The target was a virion structural protein from Aurunvirus, or possibly one domain of it. Its binding site lay mostly on β-strands and combined exposed backbone with hydrophobic side chains and scattered charges. A minibinder of 67 residues was edited against this site, each variant being made from the best design so far, termed the parent. All structures and effects on binding described here were computed, and none was measured in the laboratory.

Target sequence: MANTFRAFTKSSVGTSVATAYQVELGGASTKTAIVIGIALSNIHSSPINVDVQIDRPAVGTTAAPSDDVYLAKNIPIPSGSTLEIMAGQKLILEYNASATAGDKIVVTSDTASSLDVIVNALEITS

Starting binder sequence: GEREAVLSPEDERVVNGVAREAKAWLESRKGKRPLFPPISDELAAGLREIGRRQFAPNPKYAPAFNQ

Modelled complex:
Amino acid sequence: MANTFRAFTKSSVGTSVATAYQVELGGASTKTAIVIGIALSNIHSSPINVDVQIDRPAVGTTAAPSDDVYLAKNIPIPSGSTLEIMAGQKLILEYNASATAGDKIVVTSDTASSLDVIVNALEITS
Amino acid sequence: GEREAVLSPEDERVVNGVAREAKAWLESRKGKRPLFPPISDELAAGLREIGRRQFAPNPKYAPAFNQ
């Protein structure tokens, strides 16, 4: 069973950056993730603004974080609403054996305890 | 938390198709690390539909309009 499609959840995200998903080592083999869904739910009583960023480990001697990309920056979500941000896009995230760390999706809200996140990813062991 | 999808045979074909295309690209990329894989839009849409059916957000939250 090398291919598993899963949802990953992170609840009550606030003003400190939180990891919603990180590619992990799959036992003796590395994993690759195809991300096709990121749902952001405002669980607060007023509008919030949210950041979603891809955070990639440095590779080899190239330590620049130039691979860090915002999928969404300062996007507003009305109270009691869910926004799905992938809109038909797809991402490939990988485990980096040299860094002993995987790519991750990190999220932040402008408001304490205000954001629930669901990430839909197909994980491939290879 | 995490939760794994329950796949019908049709869903398995979509999942395996996406995985096959991803593996082929990973073998051919020569160490490049782009974020946007050249997986066919049709297979990606199929996978997204599986996720929509099985991993919906809490239904008490209204869908937001993007764009």
């Amino acid at each position: 069973m090398a291919n598993t499609f899963r949802a990953f959840t992170k609840s009550s995200v606030g003003t400190s950056v939180a990891t919603a998903y990180q590619v992990e080592l799959g036992g003796a083999s590395t994993k690759t993730a195809i991300v096709i869904g990121i749902a952001l739910s405002n669980i607060h009583s007023s509008p919030i603004n949210v950041d979603v960023q891809i955070d990639r480990p440095a590779v080899g001697t190239t330590a620049a974080p130039s691979d860090d990309v915002y999928l969404a920056k300062n996007i507003p979500i009305p109270s009691g609403s869910t926004l799905e941000i992938m809109a038909g896009q797809k991402l490939i995230l990988e485990y980096n054996a040299s860094a002993t760390a995987g790519d991750k999706i990190v999220v932040t809200s402008d408001t304490a305890s205000s954001l629930d996140v669901i990430v839909n990813a197909l994980e491939i062991t290879s | 938390g995490e939760r794994e999808a329950v796949l019908s045979p049709e869903d398995e074909r979509v999942v395996n198709g996406v995985a096959r295309e991803a593996k082929a690209w990973l073998e051919s990329r020569k160490g490049k690390r782009p974020l946007f894989p050249p997986i066919s839009d049709e297979l990606a849409a199929g996978l997204r539909e599986i996720g929509r059916r099985q991993f919906a957000p809490n239904p008490k939250y209204a869908p937001a309009f993007n764009q």

In the starting model, the binder's N-terminal strand paired with the target backbone at Phe5, Ala7 and Thr9. Its first helix lay across the target's Asn3, Ile34, Leu122 and Ile124, and a connecting loop ran along Lys90 to Ile92. The second helix covered target Phe5 and Ile36, and a C-terminal loop reached Gly80 to Leu83.

The K23R variant, edited in the first helix, was predicted to bind better than the starting design. Lys23 had only packed against target Ile124. Arginine kept that contact, added packing on Met1, and hydrogen-bonded to the target's Asn3 and the backbone of Ala2 and Thr125. Its guanidinium group can donate hydrogen bonds in several directions, which probably suited a spot where both ends of the target chain meet. Although binder Ala19 lost contact with Ile124, this variant became the parent.

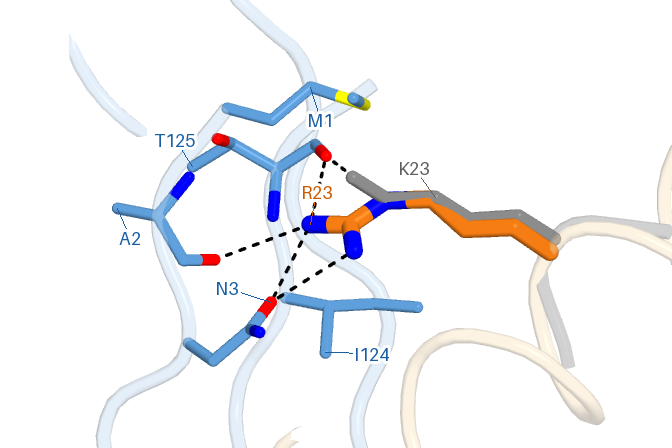
K23R is shown with the old side chain in gray, the new one in orange, and target Met1, Ala2, Asn3, Ile124 and Thr125 in blue. Only one of the repeated predictions is pictured each time, with dashes for its possible hydrogen bonds; the discussion ignores those that don't recur across predictions.

With A22K, one position earlier in the helix, predicted affinity fell sharply. Ala22 had rested on target Ile34, whereas lysine also reached Thr32, Ile92 and Ile124. The extra contact placed a charge among largely hydrophobic groups, and binder Arg23 lost its hydrogen bonds to target Ala2 and Asn3. Crowding and the cost of burying a charge were both plausible causes, and alanine was retained.

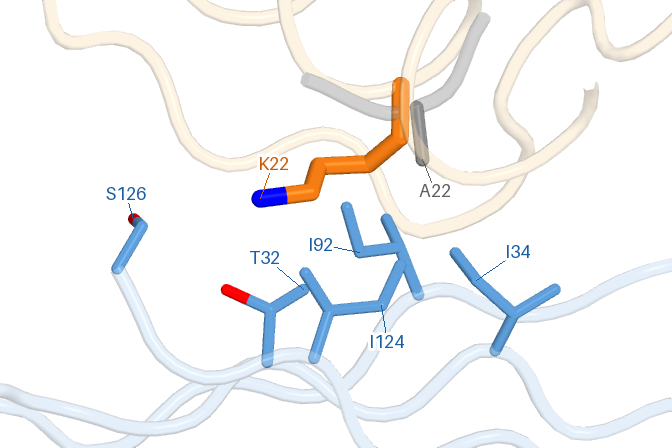
A22K is shown with target Thr32, Ile34, Ile92 and Ile124.

In the connecting loop, R33M was disfavored by the calculation. Binder Arg33 had packed on target Arg56, made a backbone hydrogen bond to it, and formed a salt bridge with Asp103. Methionine only grazed Arg56, and binder Phe36 lost its packing on target Leu91. Removing the close approach of two positive charges apparently did not make up for the lost interactions.

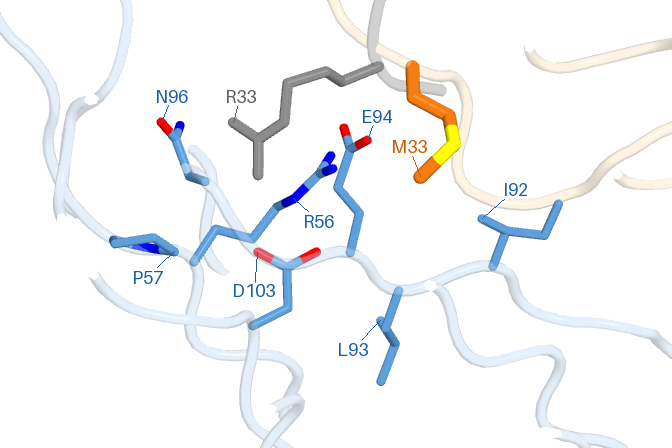
R33M is shown with target Arg56, Glu94 and Asp103.

L47Y, in the second helix, was predicted to impair binding severely. Leu47 had occupied a hydrophobic patch formed by the target's Phe5, Ile36 and Leu122. Tyrosine kept these contacts, added Ile34, and hydrogen-bonded to the backbone of Ile34 and Leu122. The longer list of contacts did not explain the result, though a rigid ring with a buried hydroxyl may have fitted poorly in a space suited to leucine.

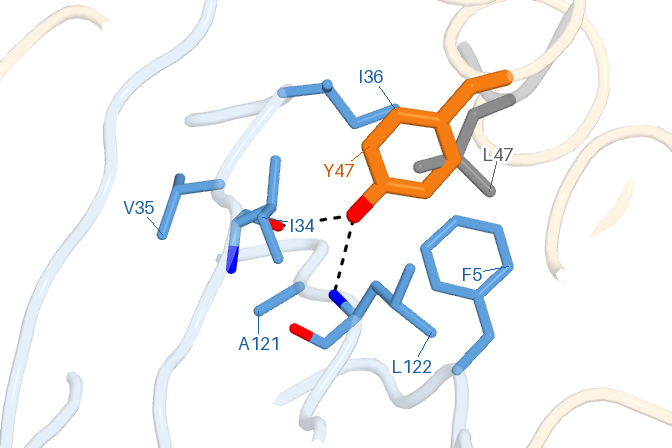
L47Y is shown with target Phe5, Ile34, Ile36 and Leu122.

The F55D variant was predicted to bind worse than the parent. In the C-terminal loop, the ring of Phe55 had covered target Phe5, Arg6, Ala7 and Asn120. Aspartate hydrogen-bonded to Asn120 and touched Ile118 but left the rest uncovered, while binder Tyr61 lost contact with target Gly80 and Ser81. A small charged group seemed a poor substitute for a broad aromatic surface.

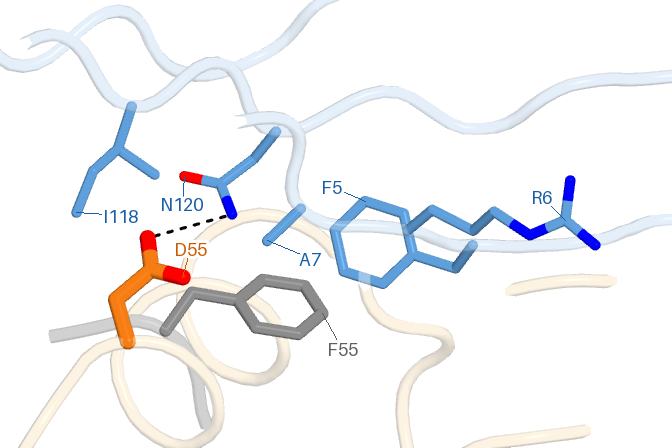
F55D is shown with target Phe5, Arg6, Ala7, Ile118 and Asn120.

Predicted affinity fell steeply with I50G. Ile50, in the second helix, had packed against target Phe5, which glycine scarcely reached. The edit probably left a gap beside the aromatic ring, and the flexibility of glycine may also have destabilized the helix. New packing of binder Glu2 on target Arg6 did not compensate.

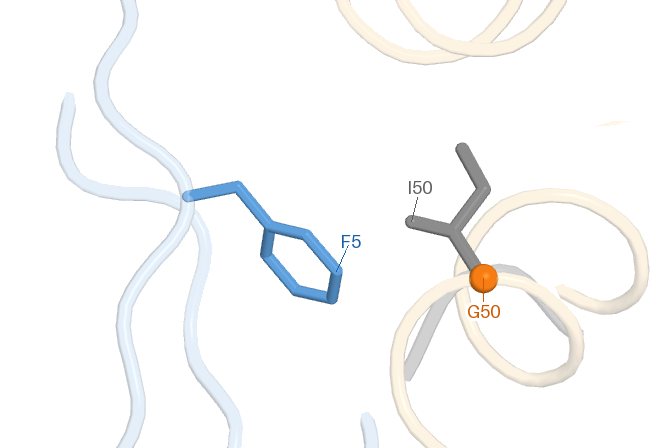
I50G is shown with target Phe5.

E4Q, in the N-terminal strand, left predicted binding about the same. Glutamine packed on target Thr4 and Arg6 as glutamate had, and replaced the salt bridge to Arg6 with a hydrogen bond. The charge thus appeared dispensable, perhaps because binder Glu2 also paired with Arg6. The edit was not carried forward.

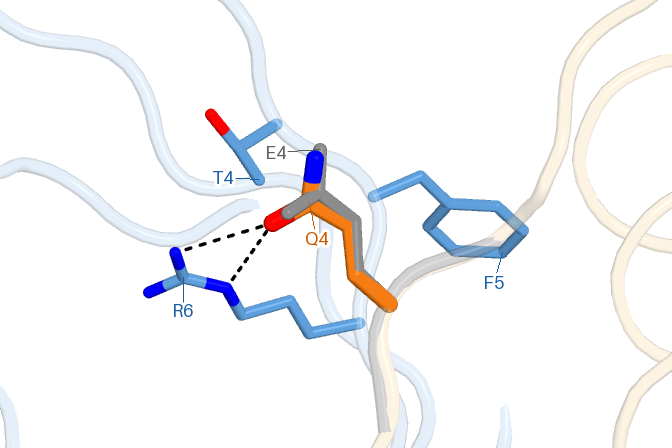
E4Q is shown with target Thr4, Phe5 and Arg6.

R23T was predicted to impair binding. The short threonine made only slight contact with target Met1 and Ile124, and the arginine's hydrogen bonds to Ala2, Asn3 and Thr125 disappeared, although binder Val18 and Ala19 gained some packing. Taken with the original lysine, this suggested that position 23 benefited from both length and a branched array of hydrogen-bond donors.

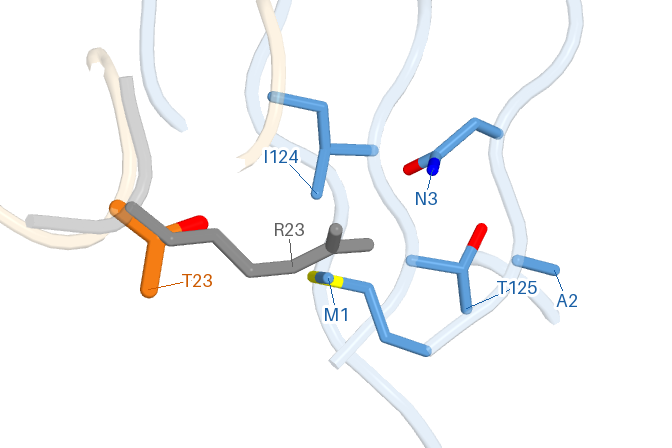
R23T is shown with target Met1, Ala2, Asn3, Ile124 and Thr125.

For R33Y, predicted affinity fell. Tyrosine preserved the packing on target Arg56, but lacked the backbone hydrogen bond to it and the salt bridge to Asp103. Since methionine had lost the same polar interactions, these probably contributed something that packing alone could not supply. Arg33 stayed in the parent.

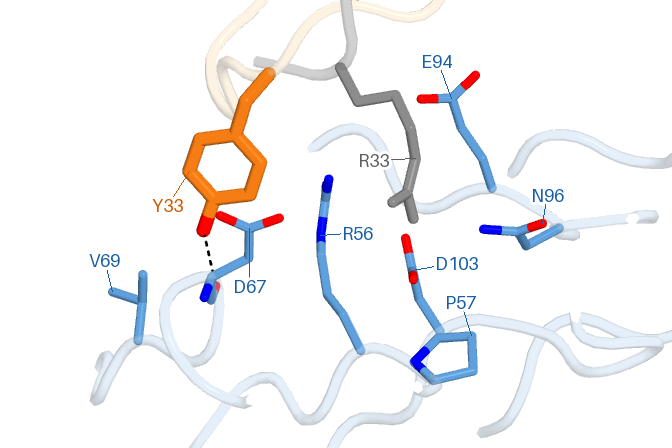
R33Y is shown with target Arg56, Asp67, Glu94 and Asp103.

The calculation neither favored nor disfavored R48T, in the second helix. Arg48 had packed on target Ile36 without forming a salt bridge, and threonine largely withdrew from that contact. The packing seemed to be peripheral, unlike that of the adjacent binder residue Leu47, and the parent was kept.

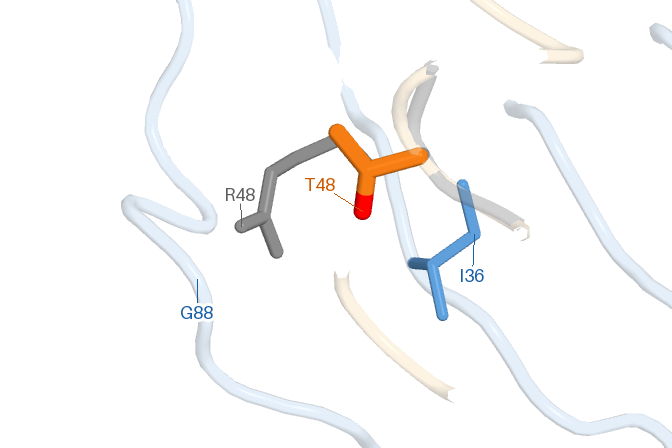
R48T is shown with target Ile36 and Gly88.

P37V, in the connecting loop, was predicted to improve binding. Pro37 had packed on target Lys90, Leu91 and Ile92, but proline has no amide hydrogen to donate. Valine kept the packing on Lys90 and Ile92 and formed a backbone-to-backbone hydrogen bond with Lys90. Nearby, binder Leu35 gained contact with target Ile54 and Leu91, and binder Phe36 with Gln89, while binder Ile39 lost its packing on Ile34. The freed amide and a β-branched side chain probably helped the loop lie along the target like a strand. This variant, carrying Arg23 and Val37, became the parent.

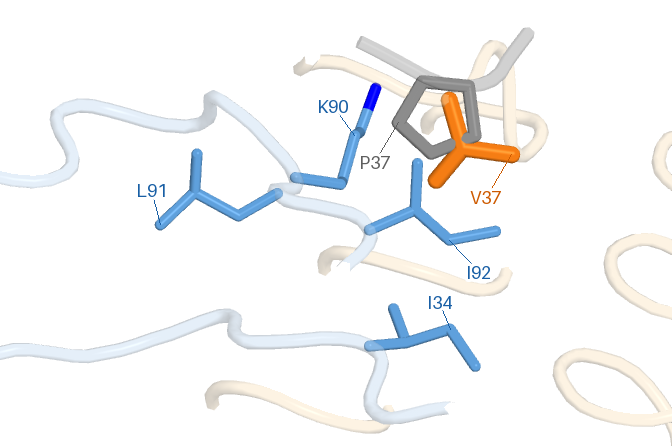
P37V is shown with target Ile34, Lys90, Leu91 and Ile92.

K60E produced no clear change in predicted affinity and was not adopted. Lys60, in the C-terminal loop, had only brushed target Gly80, and glutamate made no persistent contact. Binder Pro57 also lost its packing on target Thr82. Tolerance of a charge reversal was consistent with a side chain facing mostly solvent.

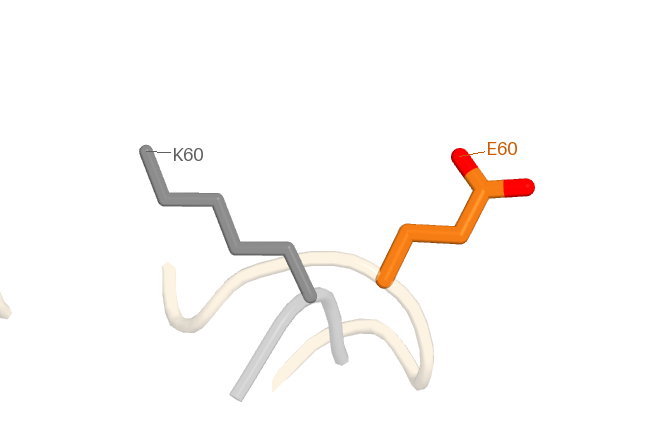
K60E is shown alone, with no target residue near enough to be drawn.

I39L, in the connecting loop, was disfavored by the calculation. Both isomers packed on target Lys90 and made a backbone hydrogen bond to it, so the contacts offered no explanation. One possibility was that the β-branched isoleucine better supported the local shape of the loop.

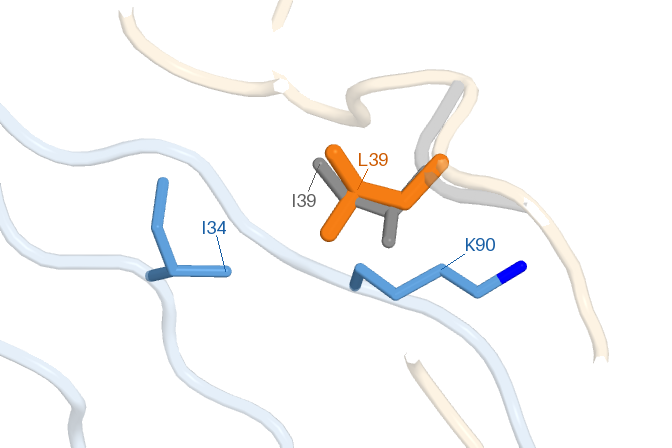
I39L is shown with target Ile34 and Lys90.

The V18L variant was predicted to bind worse. Leucine packed on target Leu122 as valine had, but binder Val15, a turn earlier in the first helix, lost its own contact with Leu122, and binder Pro57 lost that with target Thr82. The longer side chain may have disturbed the seating of the helix without gaining a new partner.

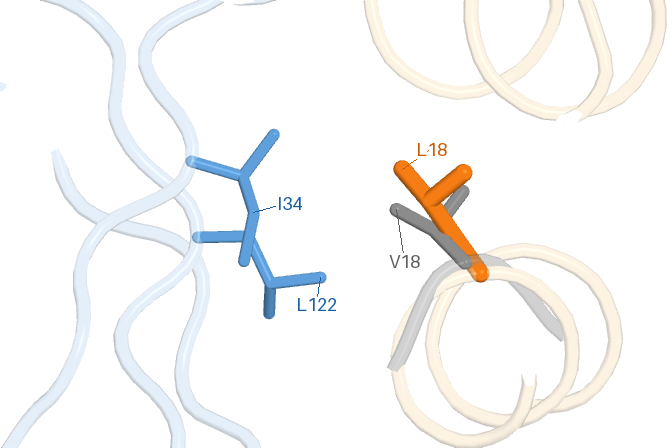
V18L is shown with target Ile34 and Leu122.

L47Y, now made in the parent containing Val37, was strongly disfavored by the calculation. Tyrosine again kept leucine's packing on target Phe5, Ile36 and Leu122 and hydrogen-bonded to the backbone of Ile34 and Leu122. This time binder Ile39 and Asp41 lost their hydrogen bond and salt bridge, respectively, to target Lys90. Those losses had not accompanied the earlier tyrosine variant, so a poor fit at position 47 itself was the likelier shared cause.

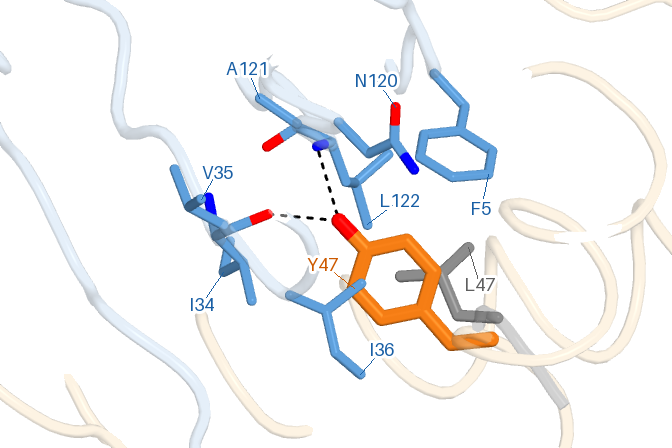
L47Y is shown with target Phe5, Ile34, Ile36 and Leu122.

Predicted affinity fell with A19D, in the first helix. Ala19 had packed on target Asn3, whereas aspartate hydrogen-bonded to it and touched Ile124. However, binder Asn16 and Arg23 both lost their hydrogen bonds to Asn3, and Arg23 also lost its bond to the backbone of target Ala2. The carboxylate appeared to displace an existing polar network, a cost that scattered gains elsewhere did not offset.

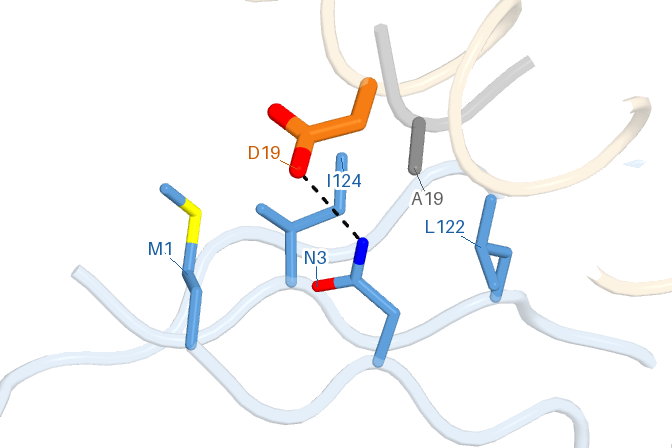
A19D is shown with target Met1, Asn3, Leu122 and Ile124.

R29H, also in the first helix, was predicted to bind about as well as the parent. The salt bridge from Arg29 to target Glu94 was lost, and histidine found no lasting partner. Among other shifts, binder Arg33 exchanged its salt bridge to target Asp103 for one to Asp67, while binder Trp25 lost its packing on Ile92 and binder Ile39 its hydrogen bond to Lys90. The bridge to Glu94 may have been worth little, or gains and losses may have cancelled. The parent was unchanged.

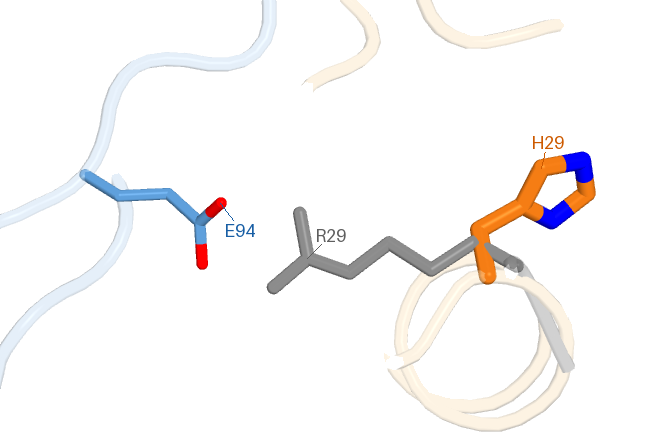
R29H is shown with target Glu94.

With A64L, in the C-terminal loop, predicted affinity stayed roughly level. Leucine preserved alanine's backbone pairing with target Thr82 and its packing on Leu83, and added packing on Pro78, Ser81 and Thr82. The added surface brought no evident benefit, suggesting that this position acted mainly through its backbone, and alanine was kept.

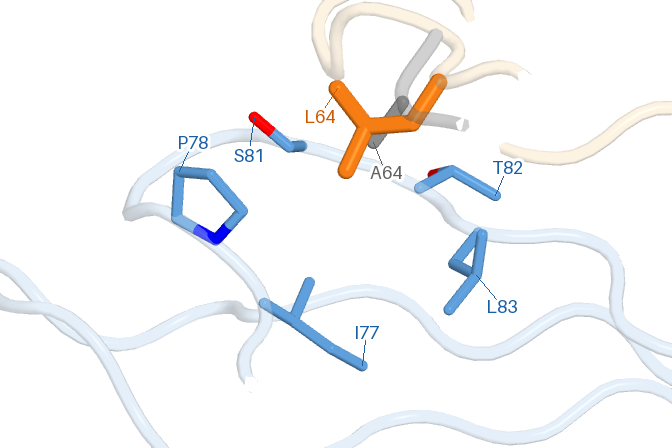
A64L is shown with target Pro78, Ser81, Thr82 and Leu83.

The calculation was indifferent to N66Q, near the binder's C-terminus. Asparagine and glutamine both only skimmed target Leu83, so lengthening the amide side chain created no new interaction. The edit was not retained.

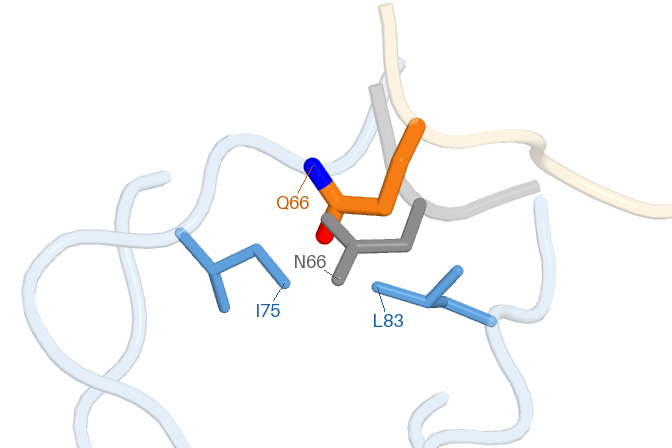
N66Q is shown with target Ile75 and Leu83.

The best design overall carried K23R and P37V. It was predicted to bind far better than the starting design, and its interface was modelled with confidence.

Final binder sequence: GEREAVLSPEDERVVNGVAREARAWLESRKGKRPLFVPISDELAAGLREIGRRQFAPNPKYAPAFNQ

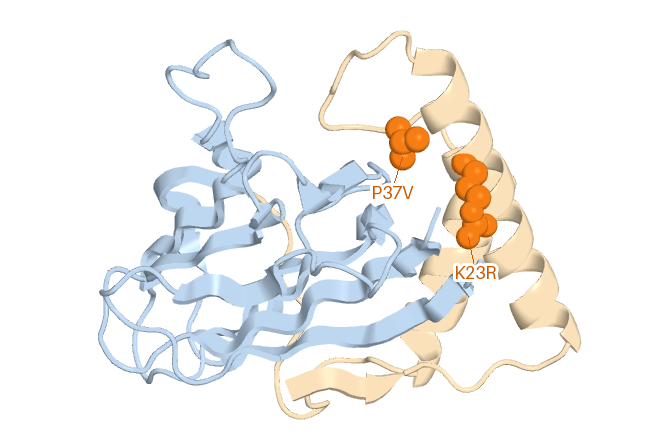
The whole final complex is shown with the target in pale blue, the binder in pale orange, and the side chains that differ from the start as orange spheres.

Taken together, the predictions favored a binder that satisfied the target's exposed backbone. Arginine at binder position 23 bridged the two ends of the target chain, and valine at 37 supplied a backbone hydrogen bond to Lys90 that proline could not. Arginine was also preferred at 33, where its positive charge could reach the target's acidic Asp67, Glu94 or Asp103. Backbone pairing by the binder's N-terminal strand and C-terminal loop persisted in the final model, although its contribution was not tested directly.

The hydrophobic surface called for side chains of closely matched shape. Around target Phe5, the calculation favored leucine at binder position 47, isoleucine at 50 and phenylalanine at 55. Along the first helix it favored small residues, namely valine at 18 and alanine at 19 and 22, and against target Lys90 it preferred isoleucine to leucine at 39. Binder positions 4, 29, 48, 60, 64 and 66 tolerated the substitutions tried. The changes to avoid, on these predictions, were charges at 19, 22 or 55, a bulky polar ring at 47, loss of the side chain at 50, and replacement of the arginines at 23 and 33, even where the new residue made contacts of its own.